# Substitutions in a minibinder against galectin-3

The starting design was an 81-residue minibinder that laid a four-stranded sheet against strands and loops of galectin-3 from Coprinopsis cinerea.

Target sequence: MFHILRLESTVDLSEPLKDNGIIVFQSDKLDLEPSPNLGPTGIDNTNVNLINAKGDVLLHIGIRRRENAFVFNSIPYGESRGPEERIPLEGTFGDRRDPSITIFDHPDRYQIMIDYKTVYYYKKRLEGRCEKVSYKINEGQTPPFSDVLGVTVLYFANVMPRAN

Starting binder: LDEEIVKQSFEQVKELKKEDIENLPDNIKLGTFLDSDGEEAYLLSLRYHNKDEGKNYRLHVLGKLIDGKAVVKSFSSYVID

Modelled complex:
């Protein structure tokens, strides 16, 4: 299953993400030099998000180049963001080509992989299945990735439960 | 998309050992991880050129490592031109 995800866009998955689904956000370039302009927020932030049917951000993954951090969070629709969880950005992306962010959807947590290596487990805070994904950037900035991401959804086809 | 290229990529992965992961060509990335049941799994990314179409593709392969062998579970490909 494949989707094209443009910068500043949200796309619907063809179906809600099933248990043990894997989402790969794929770029063909990487630029870890911080954006020269921060705009009104003052924060260098490019992010991808998993979103449920209600509009909750189930998982926000922010790339904070000036802060040397990945920022993880959840945002209930119409509410303020929750408390941030952070890991260092340094040492996560391997080479400067074909960077990727992968999420493996476990029952109680997200397993987050950078360039196919696990870097974090994020405990789920909000209910519902991922139905949409977004790629956003703070105003006036240049992203670390291509303006267009490939979004691939994969399942362990032979190990997925049948519907009851 | 091209079953022969998928078969060739699968045959290459079947013979790879864990120590070979660090020496893959630039157009191949491979990571291993534990799935939700604690079983070893892999994710493979491969860029390739289809000479007949004049197009570049990316292939993602998701699989399991069972008795030291790569077993393909699903895959997806798309044009990257």
């Amino acid at each position: 299953m494949f989707h094209i995800l443009r910068l500043e866009s949200t796309v619907d998955l063809s179906e809600p993400l099933k248990d043990n689904g894997i989402i790969v956000f794929q770029s063909d370039k990487l630029d870890l030099e911080p954006s020269p302009n921060l705009g009104p927020t003052g924060i260098d932030n490019t992010n991808v998000n998993l979103i449920n049917a209600k509009g909750d951000v189930l998982l926000h993954i922010g790339i904070r180049r000036r802060e040397n951090a990945f920022v993880f969070n959840s945002i209930p629709y119409g509410e303020s963001r929750g408390p941030e969880e952070r890991i260092p950005l340094e040492g996560t992306f391997g080479d400067r080509r074909d960077p990727s962010i992968t999420i493996f959807d476990h029952p109680d947590r997200y397993q987050i992989m950078i360039d196919y290596k696990t870097v974090y487990y994020y405990k789920k805070r909000l209910e519902g299945r991922c139905e949409k994904v977004s790629y956003k950037i703070n105003e006036g900035q240049t992203p670390p990735f291509s303006d267009v991401l490939g979004v691939t959804v994969l399942y362990f086809a032979n190990v997925m439960p049948r519907a009851n | 998309l091209d079953e022969e290229i998928v078969k060739q990529s699968f045959e290459q992965v079947k013979e790879l050992k864990k120590e070979d992961i660090e020496n893959l060509p630039d157009n191949i990335k491979l990571g291993t991880f534990l799935d939700s049941d604690g079983e070893e799994a892999y994710l493979l990314s491969l860029r390739y050129h289809n000479k007949d179409e004049g197009k570049n593709y990316r292939l993602h392969v998701l699989g399991k490592l069972i008795d030291g062998k790569a077993v393909v579970k699903s895959f997806s490909s798309y044009v990257i031109d």

Binder F33 and L62 covered a hydrophobic patch including target I22, F104, L154 and F156, while binder K29, R47 and R58 paired with target aspartates. All structures and outcomes were computed predictions, with nothing measured in a lab.

## Trial 1: G31->V

Binder G31, in the first strand, only grazed target Y116. Valine gave a slight predicted gain and entered the baseline. It rested against target M113 and Y116, probably filling space that glycine left empty.

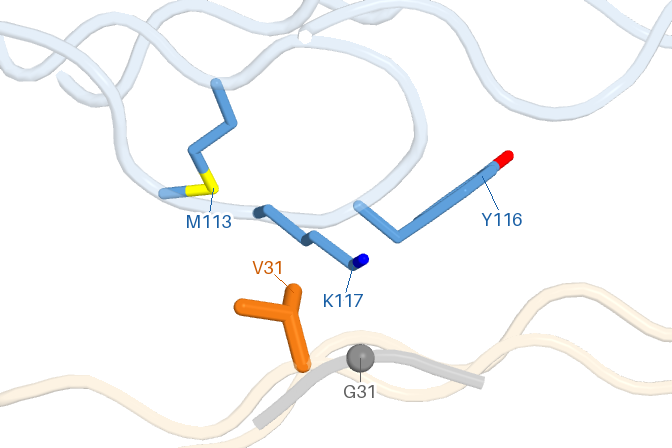
G31->V near target M113, Y116 and K117, with the old side chain gray, the new one orange and target residues blue. Throughout, dashed lines are the polar contacts of just the one model drawn; the text goes by what most predictions agree on, which may be fewer bonds.

## Trial 2: H60->I

In the third strand, binder H60 touched target V24 and hydrogen-bonded to Y116 and T152. Isoleucine scored level with the baseline and was not kept. It contacted only target T152, but a new salt bridge from binder E22 to target K117 may have compensated.

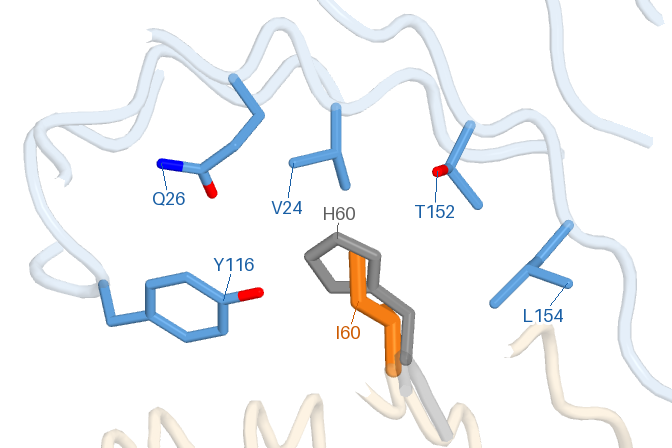
H60->I with target V24, Q26, Y116, T152 and L154.

## Trial 3: R47->D + S74->I

Binder R47, in the second strand, formed a salt bridge with target D98, and binder S74, in the fourth, hydrogen-bonded to the backbone of target Y155. The pair brought a large predicted loss and was dropped. The binder could not be placed reliably. Aspartate may have repelled target D98, but it was never tested alone.

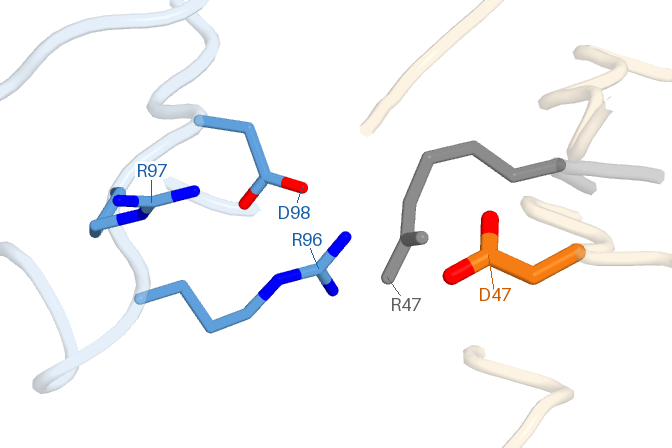
R47->D with target R96, R97 and D98.

## Trial 4: D35->M

First-strand binder D35 lay against target F104 and F156. Methionine was predicted to impair binding and was discarded. It kept both contacts and reached target N20, but binder K29 lost its salt bridge to target D95, which perhaps outweighed the added packing.

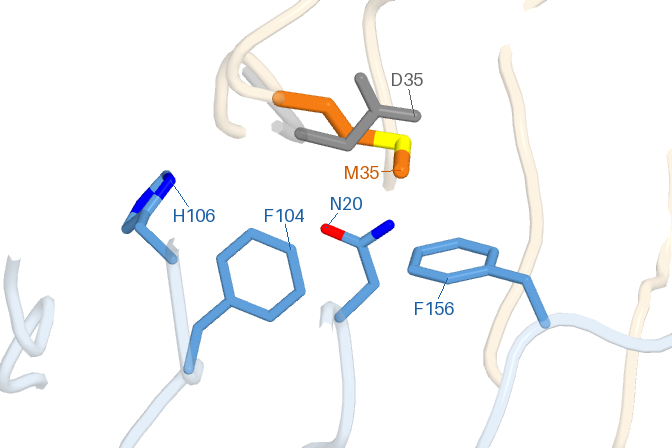
D35->M with target N20, F104, H106 and F156.

## Trial 5: D26->W + H60->W + V61->W

Binder loop residue D26 paired with target R97, binder H60 bonded to target Y116 and T152, and binder V61 skimmed target L154. The variant scored far below the baseline, which stood. The binder shifted, and only its W60 packed appreciably against the target, without histidine's hydrogen bonds. The combined bulk probably fitted poorly.

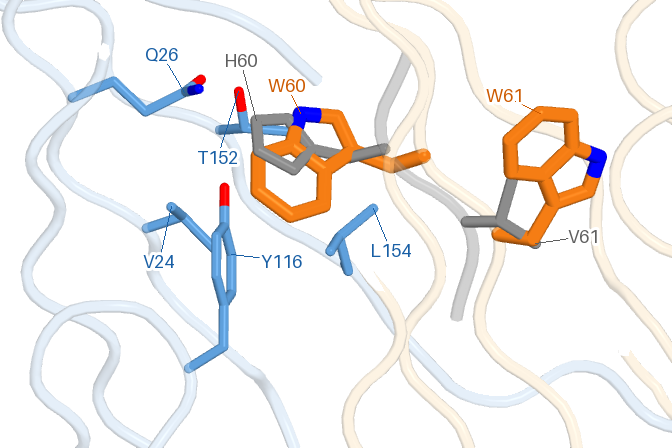
H60->W + V61->W with target V24, Q26, Y116, T152 and L154.

## Trial 6: V61->N

Binder V61, in marginal contact with target L154, became asparagine. Predicted binding was essentially unchanged, and valine stayed. Asparagine was equally peripheral, suggesting that this side chain contributed little to the interface.

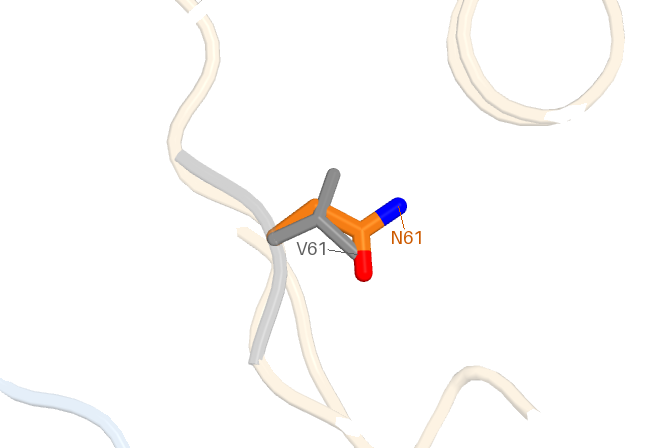
V61->N, with no target residue near enough to draw.

## Trial 7: V31->F + K73->F + S76->M

Binder V31 sat on target M113 and Y116. In the binder's fourth strand, K73 met target F156 and A157, while S76 brushed target M1, F2, T152 and L154. A much weaker binder was expected from this set, and it was rejected. No dependable complex emerged. Phenylalanine may have overfilled the space that suited valine, though no substitution was isolated.

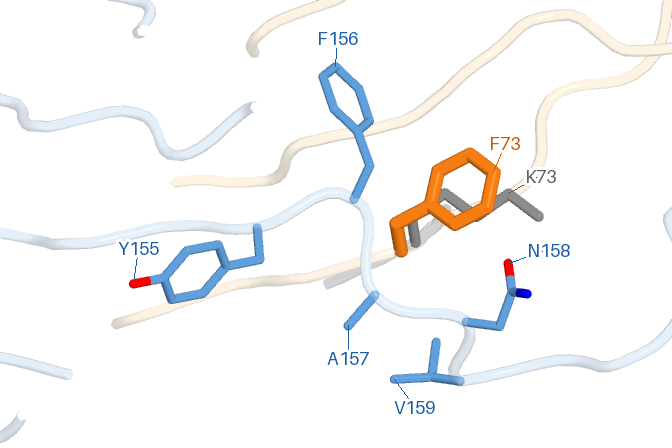
K73->F with target Y155 through V159.

## Trial 8: V6->A

V6, in the binder's first helix, had no consistent target contact. Alanine produced a large predicted loss and was not retained. It made no consistent contact either, so direct interactions did not explain the result. The smaller side chain may have loosened the binder's own core.

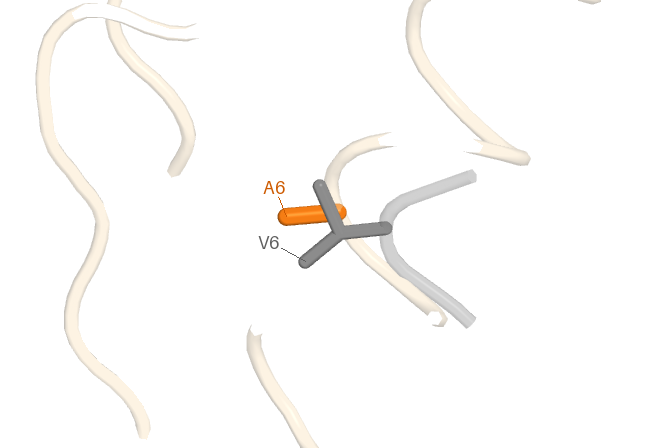
V6->A, with no target residue within drawing range.

## Trial 9: S36->D

Binder loop residue S36 hydrogen-bonded to target N20 and H106 and touched P107. Aspartate scored below the baseline, so serine remained. Contacts with target H106 and P107 survived, but the bonds to N20 disappeared, suggesting that a small neutral hydroxyl suited this spot better than a carboxylate.

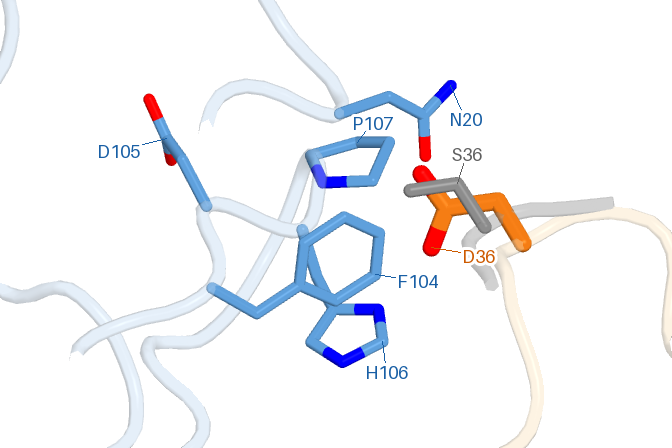
S36->D with target N20, H106 and P107.

## Trial 10: S74->I

Binder S74, bonded to the backbone of target Y155, was now replaced alone. Isoleucine was predicted to impair binding severely and was dropped. The binder again had no reliable placement, so this substitution could have accounted for trial 3. Branched bulk, the missing hydroxyl or both were plausible causes.

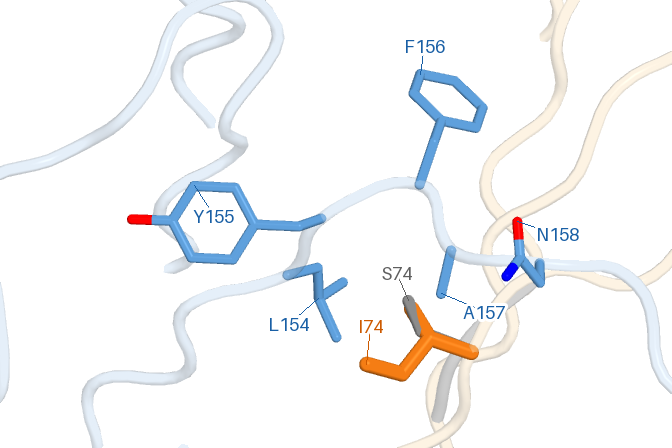
S74->I with target L154 through N158.

## Trial 11: S45->M + R47->H + L62->I

Second-strand binder S45 hydrogen-bonded to target Y116, and binder R47 paired with target D98 while lying near the like-charged target R97. Third-strand binder L62 covered target I22 and L154 through F156. Together the substitutions gave a predicted gain and became the baseline.

Binder M45 packed against target D98 and Y116, binder H47 hydrogen-bonded to D98, and binder I62 kept leucine's partners. Binder S74 lost its bond to target Y155. Broader packing and less repulsion from target R97 may have helped, but the contributions could not be separated.

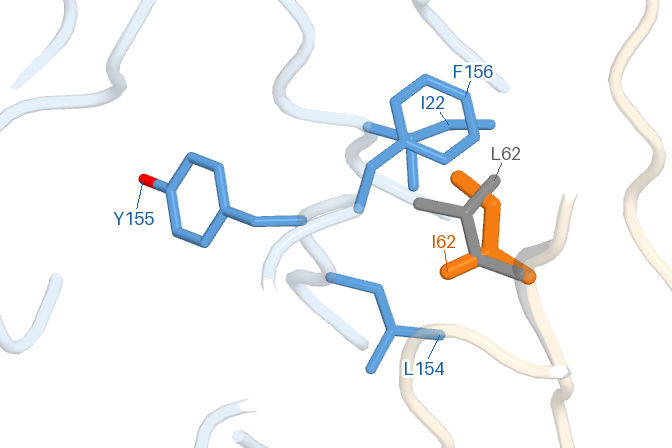
L62->I with target I22, L154, Y155 and F156.

## Trial 12: S74->G

By now binder S74 only lightly touched target L154, Y155 and A157. Glycine made no clear predicted difference and was not adopted. Its contacts were similarly faint. Since the hydroxyl was dispensable here, crowding seemed the likelier explanation for isoleucine's earlier effect.

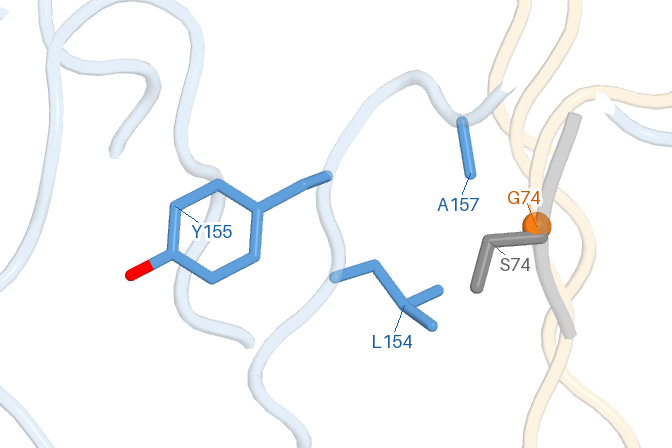
S74->G with target L154, Y155 and A157.

## Trial 13: I62->L + S77->D

Binder I62 lay on target I22 and L154 through F156, while fourth-strand binder S77 had no lasting target contact. This pair scored above the baseline and replaced it. The restored leucine no longer reached target I22, binder D77 stayed off the interface, and binder S74 regained its bond to target Y155. That bond may have helped, though neither substitution could be credited alone.

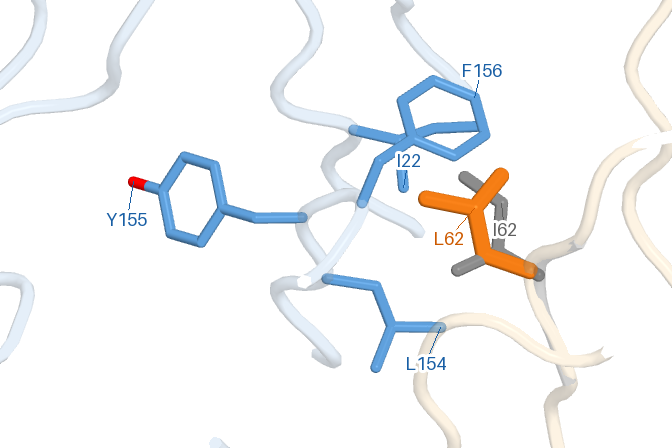
I62->L with target I22, L154, Y155 and F156.

## Trial 14: S36->L + R58->H + Y78->L

Binder S36 bonded to target N20, third-strand binder R58 formed salt bridges with target D28 and D98, and fourth-strand binder Y78 leaned on target F2. The predicted loss was large, and the baseline held. No trustworthy binding arrangement was found, possibly because several anchors were removed at once.

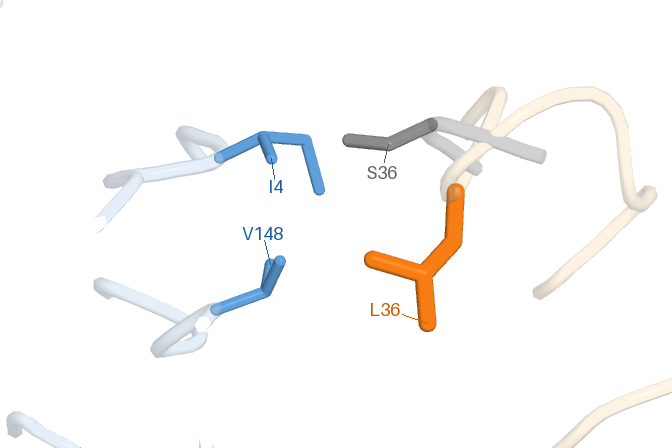
S36->L with target I4 and V148, the old binder overlaid on the new pose.

## Trial 15: L30->V + H60->I

First-strand binder L30 grazed target Y116, while binder H60 touched target V24 and T152 and hydrogen-bonded to Q26 and Y116. The variant was expected to be a far weaker binder and was set aside. Binder I60 met target Q26, T152 and L154 without hydrogen bonds, and binder V30 remained peripheral. Because H60->I had been neutral earlier, the loss might reflect L30->V, the pairing or the changed baseline.

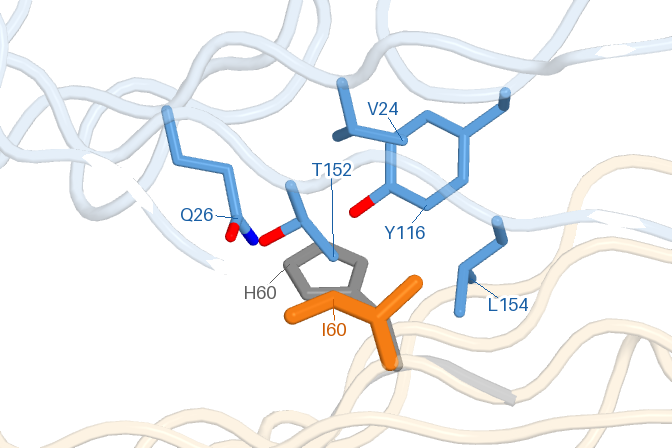
H60->I with target V24, Q26, Y116, T152 and L154.

## Final design: G31->V + S45->M + R47->H + S77->D

The best design came from trial 13. It scored far above the start and had a confidently predicted interface.

Final binder: LDEEIVKQSFEQVKELKKEDIENLPDNIKLVTFLDSDGEEAYLLMLHYHNKDEGKNYRLHVLGKLIDGKAVVKSFSDYVID

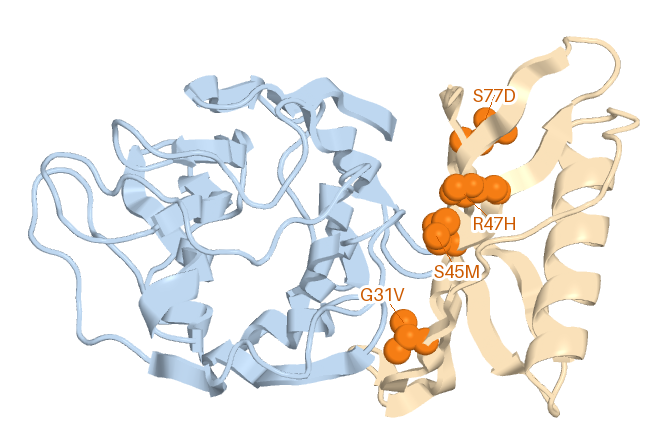
The final complex, with the target pale blue, the binder pale orange and side chains that differ from the start as orange spheres.

## What the predictions favored

The predictions favored moderately sized hydrophobic side chains around target Y116, supplied by binder V31, L43 and M45, though only valine's benefit was isolated. Binder F33 and L62 provided nonpolar cover for target F104 and L154 through F156.

Around this packing, the favored design kept polar partners: binder S36 for target N20, binder histidines 47 and 60 for target D98, Q26 and Y116, and positively charged binder K29 and R58 for target D95, D28 and D98. Binder position 74 suited a small residue, serine or glycine.

On the binder, the predictions argued against isoleucine at 74, aspartate at 36, methionine at 35, several bulky additions at once, and trimming V6, even though it lay outside the interface.